Mutations in a minibinder against diacylglyceryl transferase

The target is diacylglyceryl transferase from Alphaproteobacteria.

Target sequence: MALPVQNEFEEIDNPLDVVEHMAVQNKWVFDRNSENEINLAFQGQWGDYHLTVSWRDQIETLHLTCALELRVPANRRQEMQALLNLINEQLWIGHFEMWDQEGQIAYRYGLLLAAVEGASLEQCQSMIEIAVDACDRFYPACQYVIWAGKTAKDAAEAALFETAGTA

Starting binder sequence: MRSRSRFRATAETAATIRSIARAFLENPDDFDDRLELLVDYWKDPQNPRVFRAFIRAVIRVSGDPDLRRRLLARAQ

Computed backbone of the complex, before any changes:
Amino acid sequence: MALPVQNEFEEIDNPLDVVEHMAVQNKWVFDRNSENEINLAFQGQWGDYHLTVSWRDQIETLHLTCALELRVPANRRQEMQALLNLINEQLWIGHFEMWDQEGQIAYRYGLLLAAVEGASLEQCQSMIEIAVDACDRFYPACQYVIWAGKTAKDAAEAALFETAGTA
Amino acid sequence: MRSRSRFRATAETAATIRSIARAFLENPDDFDDRLELLVDYWKDPQNPRVFRAFIRAVIRVSGDPDLRRRLLARAQ
Repeated sequence: MALPVQNEFEEIDNPLDVVEHMAVQNKWVFDRNSENEINLAFQGQWGDYHLTVSWRDQIETLHLTCALELRVPANRRQEMQALLNLINEQLWIGHFEMWDQEGQIAYRYGLLLAAVEGASLEQCQSMIEIAVDACDRFYPACQYVIWAGKTAKDAAEAALFETAGTA
Repeated sequence: MRSRSRFRATAETAATIRSIARAFLENPDDFDDRLELLVDYWKDPQNPRVFRAFIRAVIRVSGDPDLRRRLLARAQ
């Protein structure tokens, strides 16, 4: 467990430095607000997505959250919880959750970097792209519940059939 | 990530917005209560461009001038 010497840990680049480098190169809107946190903003299909990428060195994990620009009214939150479970059944990577304090929906994902040299540019890019694509794919299901008043089952069917489109 | 204008809806996005608007109109249960929730949502929509597109689709799909008036009056 102590086979990597202390100097090697001190020389391992913070994986958020890779994310920041990528953000600079791609001219993304970002704010590196600490050594262990960077906030990004992206235009997706349905509006702006706000990502927070955090580095937890104790567990060697990059943690990404992506908050959707949606507010879930209190009387729709139970149905939204049911919808998110159905959505998460369709996801191999990450998951959606609702933060009860504000009725906000967020995507979450953790990339474990244990026993590796850090995150590659491609891993960081893939992590962010997968999050944005999931938000693009499932945002309409949330709108069916919140705005149209559909049940979770009907909203998932409408959004999944609309996304698969031709089935 | 792709930079994209929020003012340009794709054909797919527009079709989805119309489908959501139709679903709102076709659901008879608690319609007045659900309409009030939309009006309340209009005060702080968090995604005003998409929400406004949805409201325009509701008005257009319904073809009901009274619904249009109610939505516009309550959005003040």

All structures and binding outcomes described here are computed predictions, not measurements.

Candidate 1. Consider R6S, in the binder's N-terminal loop, where the arginine only grazes target Q43. The mutation is predicted to improve binding over the starting design. The serine has no lasting contact of its own, but binder P48 now rests against target E69 and W147, and binder V50 against target Y139. Binder N47 gives up its hydrogen bonds to target W46 and Y139. The benefit therefore seems indirect. This candidate becomes the template, the best design so far and the one to which the next mutations are applied.

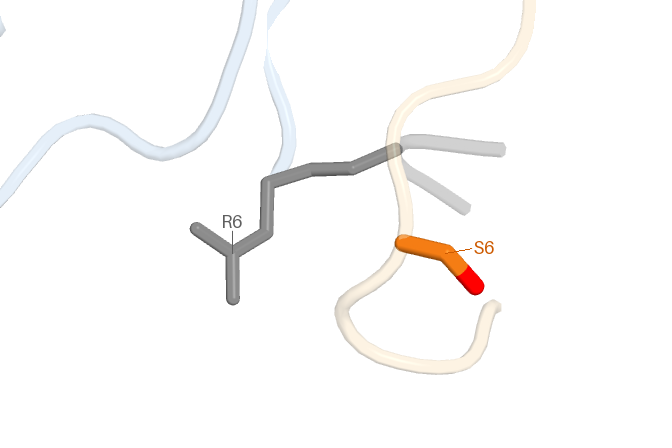
R6S, with the old side chain in gray and the new one in orange; target residues, blue in these close-ups, are too distant to appear here. Only one of the repeated predictions is pictured each time, with dashes for its possible hydrogen bonds; the text goes by what most predictions agree on, which may be fewer bonds.

Candidate 2. F54L replaces a ring in binder helix 3 that lies against target W147. The expectation is that it weakens binding greatly. Leucine still reaches W147, but the binder shifts: its P48 and V50 leave that tryptophan, and its F24 moves there from target A148. The broad face of phenylalanine probably holds the surrounding contacts in register as a smaller, branched side chain cannot. The template keeps F54.

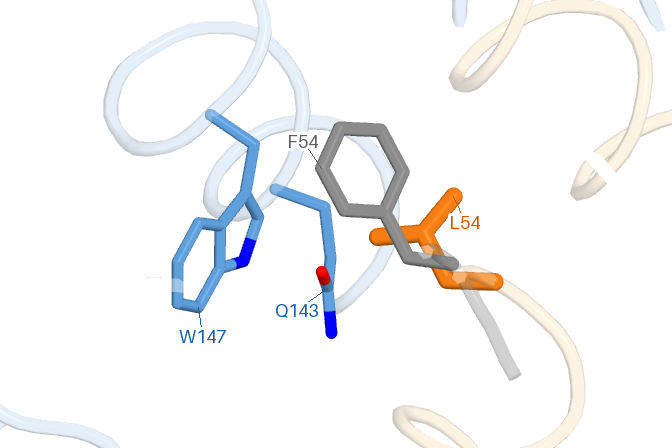
F54L beside target Q143 and W147.

Candidate 3. M1Y+F54L changes the binder's first residue, which has no stable partner in the template, along with the ring that meets target W147. When the pair is introduced, modelled binding is much weakened. Y1 finds target V29, but the binder is again displaced, and its P48 and V50 again lose W147. F54L alone is enough to account for a large loss, and the tyrosine does not rescue it. Neither mutation is kept.

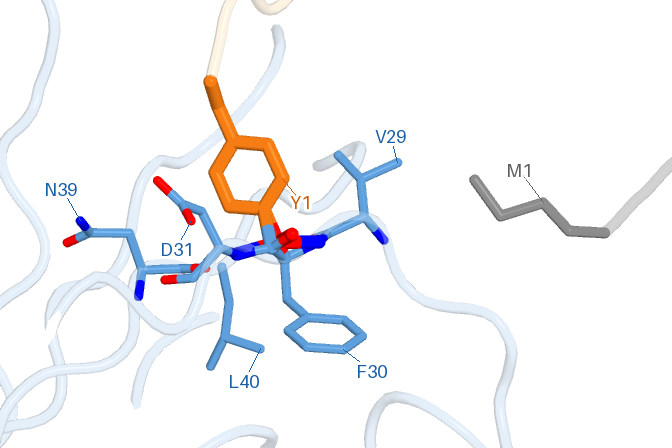
M1Y with target V29, F30, D31, N39 and L40.

Candidate 4. I20V shortens a residue of binder helix 1 that sits against target Q143 and Y144. The predicted outcome, with the template as the point of comparison, is a gain. Valine touches the same residues, so the contacts do not explain the difference. One possibility is that a side chain with the same branching and one carbon fewer fits more easily against the target helix. I20V joins R6S in the template.

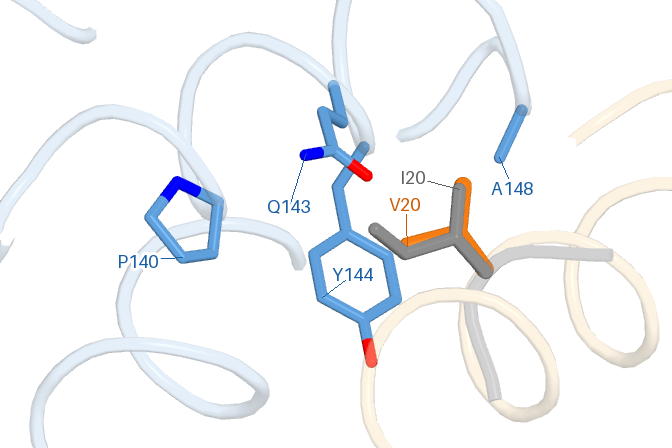
I20V among target P140, Q143, Y144 and A148.

Candidate 5. V50L enlarges a residue of binder helix 3 that is nestled among the target's aromatic W46, Y139 and W147. Its computed effect on binding is about neutral. Leucine keeps all of these partners. Nearby, binder Q46 gains contact with target E69 and R71, and binder N47 hydrogen bonds to the backbone of target W46. In exchange, binder D44 loses its salt bridge to target R71, and binder P48 leaves target E69 and W147. These changes plausibly cancel, and the template stays as it is.

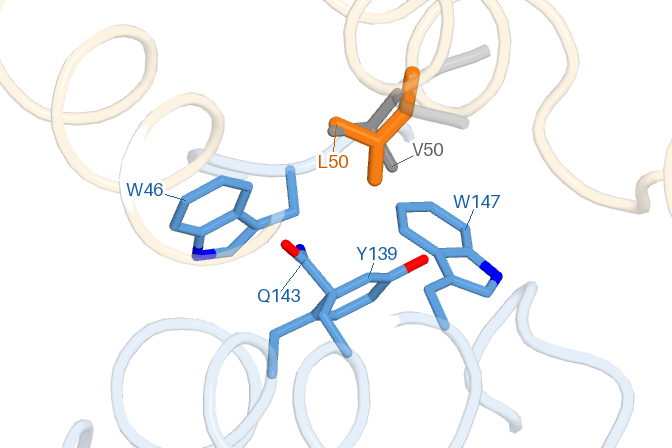
V50L with target W46, Y139, Q143 and W147.

Candidate 6. Y41V removes a tyrosine in binder helix 2 that hydrogen bonds to the backbone of target R71 and lies against target R71, P73, I146 and W147. For this mutation, predicted binding is far lower. No reliable bound arrangement emerges, so new contacts cannot be assigned. Tyrosine offers a wide nonpolar ring tipped with a hydroxyl, and valine presumably lacks both the reach and the hydrogen bonding that this site favors. Y41 is retained.

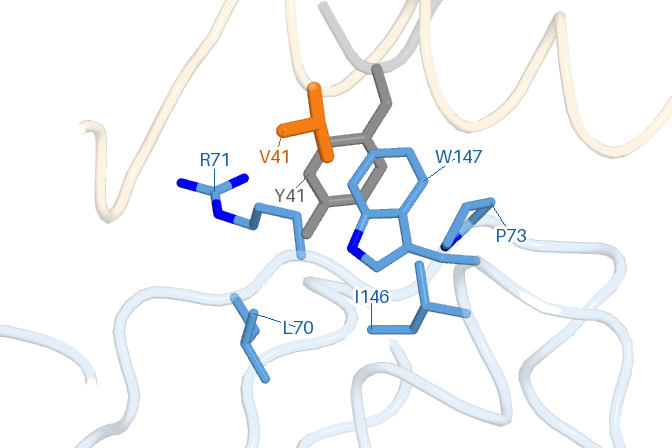
Y41V with target L70, R71, P73, I146 and W147.

Candidate 7. Consider R2H+R49F, where binder R2 has no persistent contact and R49, in helix 3, forms a salt bridge with target D48. The pair is predicted to worsen binding severely, and the binder cannot be placed with confidence. Exchanging a complementary charge for a nonpolar ring beside an aspartate is a likely cause, although neither mutation is tested alone. Both are dropped.

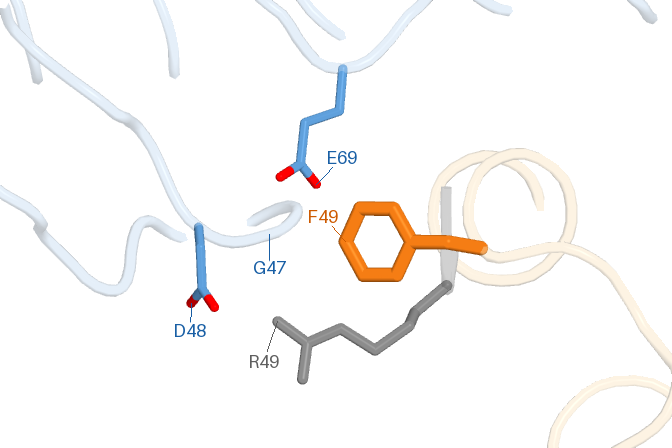
R49F near target G47, D48 and E69.

Candidate 8. F24L+F51A removes two binder rings, one in helix 1 touching target A148 and one in helix 3 touching target W147. The prediction is that this weakens binding sharply. The modelled complex is too uncertain to read for contacts. Smaller side chains may leave gaps at the interface or between the binder's own helices, but this candidate cannot apportion the loss between them. The template is unchanged.

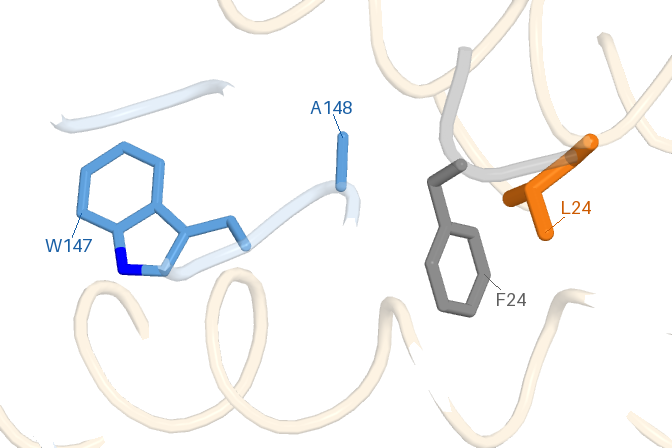
F24L with target W147 and A148.

Candidate 9. L38I+Y41I alters binder helix 2, where L38 touches target W147 and Y41 spans target R71, P73, I146 and W147. When both enter the template, computed binding falls steeply, with no dependable placement on the target. As in candidate 6, the tyrosine's ring and hydroxyl are gone, which may be sufficient explanation. Isoleucine also branches close to the backbone and generally suits a helix less well than leucine. The pair is set aside.

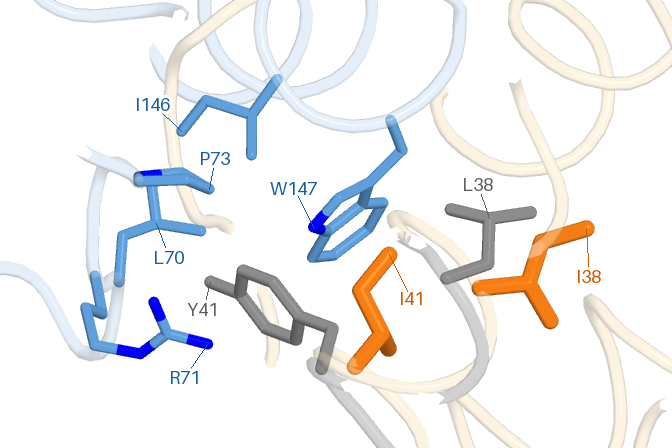
L38I+Y41I with target L70, R71, P73, I146 and W147.

Candidate 10. F24I+Y41K changes the binder residue next to target A148 and the tyrosine bonded to the backbone of target R71. The expected outcome relative to the template is a large loss of binding, and the geometry of the complex is unresolved. Lysine is long, but it has no ring and would bring a positive charge near target R71. The missing phenylalanine may also contribute. Neither mutation is carried forward.

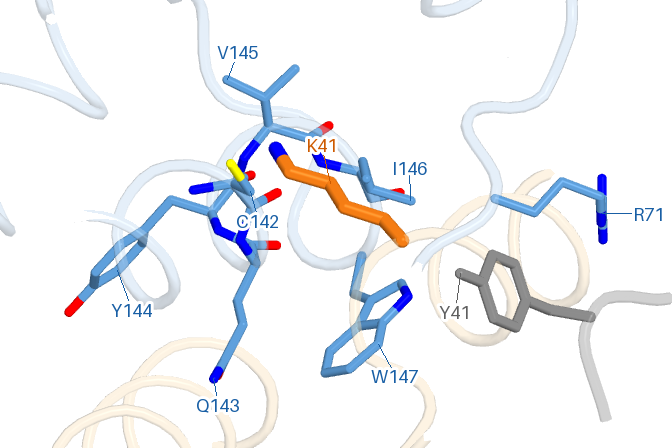
Y41K with target R71 and the stretch from C142 to W147.

Candidate 11. T13I+A23W adds nonpolar bulk to binder helix 1, where T13 meets target W46 and A23 meets target Y144. The modelled effect is strongly unfavorable for binding, and no trustworthy complex results. A tryptophan may be too large for a space that holds only a methyl group, though losing the threonine hydroxyl could matter too. The template keeps both original residues.

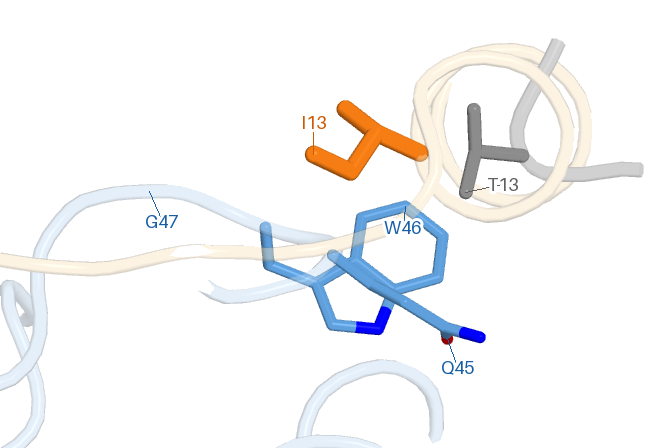
T13I beside target Q45, W46 and G47.

Candidate 12. F51I+F54W replaces two phenylalanines of binder helix 3, both in contact with target W147. For this pair, predicted binding is far lower, and the binder's position is uncertain. Shrinking one side chain while enlarging its neighbor probably spoils the shape that receives W147, even though position 54 stays aromatic. Their separate effects are unknown, and both are discarded.

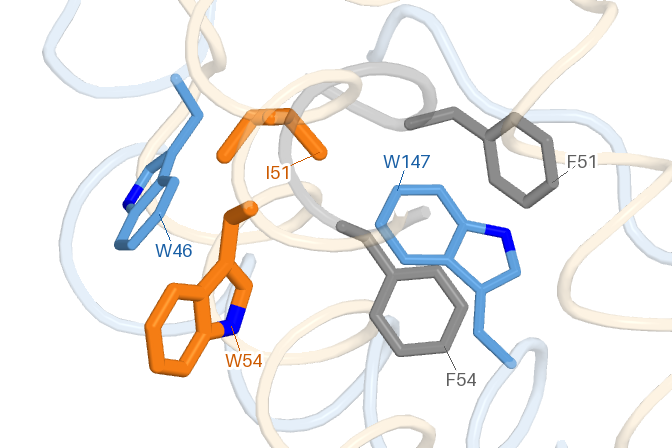
F51I+F54W with target W46 and W147.

Candidate 13. Consider R2S, at a binder loop position with no regular partner on the target. It is expected to leave binding about where it is. Serine finds no lasting partner either, which is consistent with a position that contributes little to the interface. This tolerance also points toward R49F as the more damaging mutation in candidate 7, though serine is not histidine. The template retains R2.

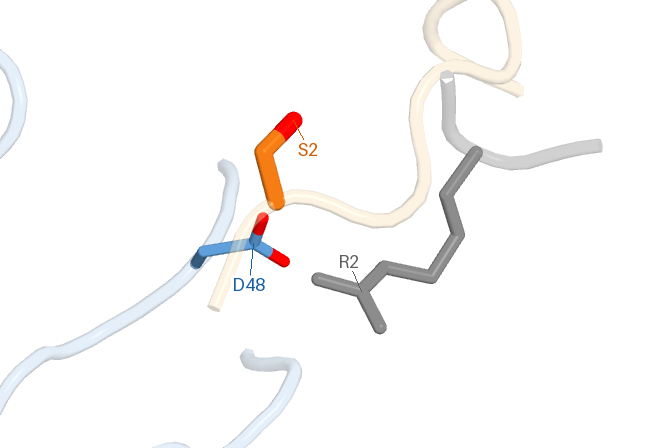
R2S with target D48.

Candidate 14. I17L+V50L changes a residue of binder helix 1 that touches target W46, together with the helix 3 residue among target W46, Y139 and W147. The prediction is that the pair strengthens binding. Both leucines keep their predecessors' partners. New hydrogen bonds join binder S5 to target E69, binder S6 to target D48, and the backbone of binder D44 to target R71. Meanwhile, binder P48 leaves target E69 and W147, and binder R49 loses its salt bridge to target D48. Because V50L alone is about neutral on the same template, I17L appears to make the difference, either by itself or by fitting with L50 around W46. Both mutations enter the template.

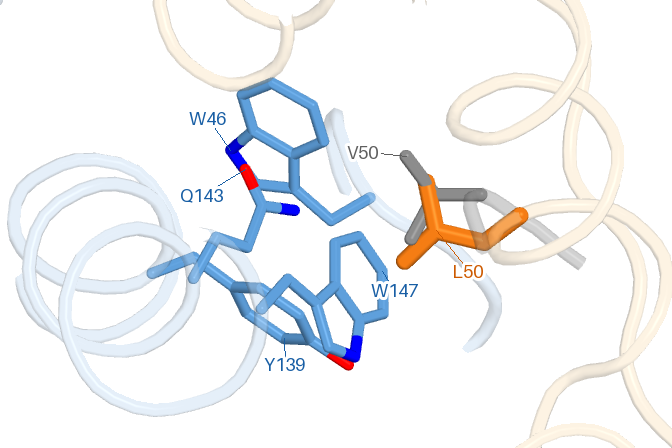
V50L, as part of I17L+V50L, with target W46, Y139, Q143 and W147.

Candidate 15. D44T alters a binder loop residue that holds target R71 through both a salt bridge and a backbone hydrogen bond. When it is introduced, predicted binding is weakened. Threonine preserves the backbone bond but has no charge to pair with the arginine, a likely source of the loss. The hydrogen bonds from binder S5 and S6 also disappear, and binder Y41 loses target P73. A new bond from binder Q46 to the backbone of target L70 apparently does not compensate. D44 stays.

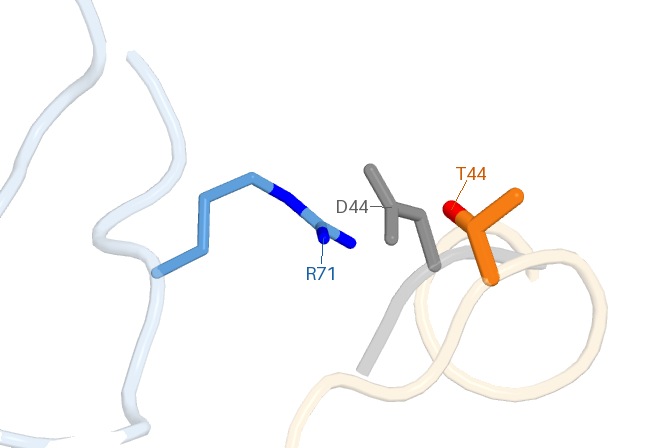
D44T beside target R71.

Candidate 16. E36A+Q46E changes a residue of binder helix 2 with no sustained target contact and a loop glutamine lying against target E69 and R71. Compared with the template, the computed outcome is a large loss. Neither new residue holds on to the target, and the binder shifts, losing the hydrogen bonds from its S5 and S6 and the contact of its T13 with target Q45. Repulsion between binder E46 and target E69 is plausible, but an effect of E36A cannot be excluded. The pair is not kept.

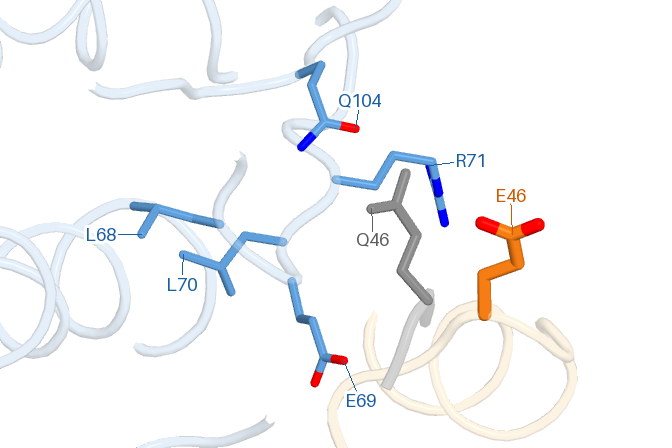
Q46E with target L68, E69, L70, R71 and Q104.

Candidate 17. F24L, now on its own, replaces the binder ring that touches target A148. Its predicted effect is strongly unfavorable for binding, leaving no well-defined complex. This mutation could thus account for the loss in candidate 8 without help from F51A. Contact with an alanine hardly explains so large an effect, so the ring may also support the packing of the binder's helices. F24 remains.

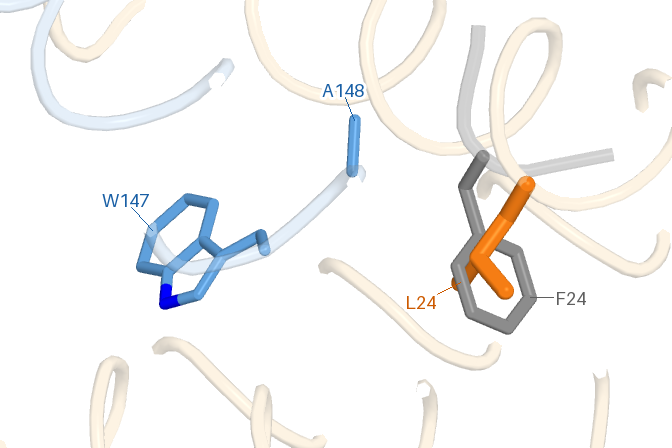
The single mutation F24L with target W147 and A148.

Candidate 18. D32G changes a residue of binder helix 2 that makes no consistent contact with the target. For this mutation, modelled binding is lower. Glycine has no steady partner either, but contacts farther along the helix change: binder L37 meets target R76, binder D40 forms a salt bridge with target R71, and binder Y41 loses target P73. Glycine's flexibility may loosen the helix that presents Y41. The mutation is not adopted.

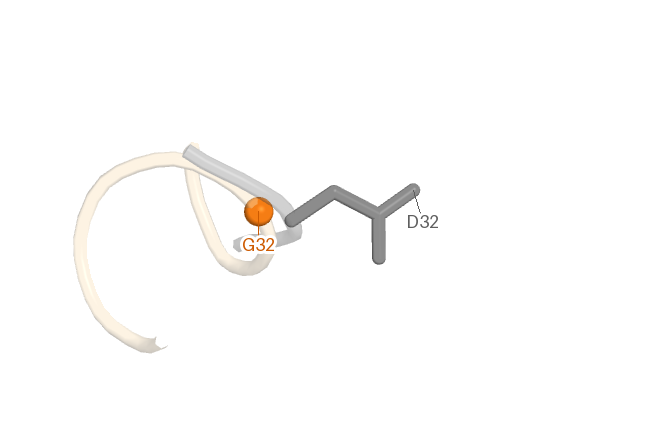
D32G, with no target residue near enough to be shown.

The best design overall is candidate 14, which carries R6S+I17L+I20V+V50L. It is predicted to bind far better than the starting design, and its interface is modelled with confidence.

Final binder sequence: MRSRSSFRATAETAATLRSVARAFLENPDDFDDRLELLVDYWKDPQNPRLFRAFIRAVIRVSGDPDLRRRLLARAQ

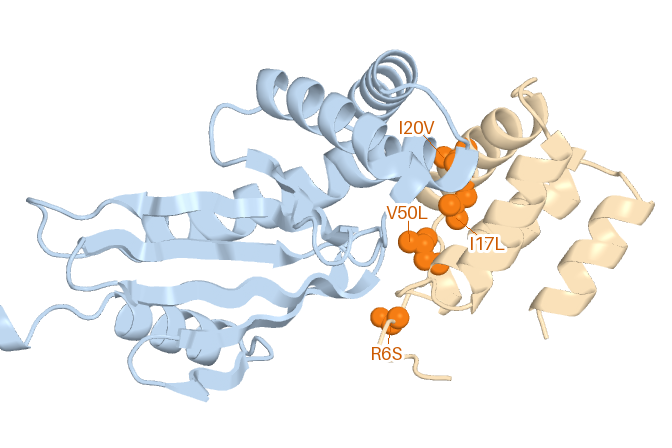
The final complex, with the target in pale blue, the binder in pale orange and the side chains that differ from the start as orange spheres.

The predictions favor a binder that fits closely around the target's W46 and W147. On the W147 side, the interface rests on binder Y41, F51 and F54, with F24 beside them on target A148. Tyrosine is preferred at 41, where it combines ring packing with a hydrogen bond to the target backbone. Phenylalanine is preferred at 24 and 54, where even leucine is very costly. Keeping F51 is prudent, although it is never mutated alone.

Around target W46 and the helix bearing Y139, Q143 and Y144, the models favor aliphatic side chains of moderate size: leucines together at binder positions 17 and 50, and valine at 20. The small binder residues T13 and A23 fare much better than the bulkier pair tried in their place. At the polar edge, the predictions favor serine over arginine at binder position 6, an aspartate at 44 to pair with target R71 and, less certainly, a neutral glutamine at 46.

The changes to avoid are removing the rings at binder positions 24, 41 or 54, neutralizing D44, and placing glycine at 32 in helix 2. On the weaker evidence of paired mutations, the predictions also discourage a negative charge at binder position 46, beside target E69, and a nonpolar ring at 49, beside target D48.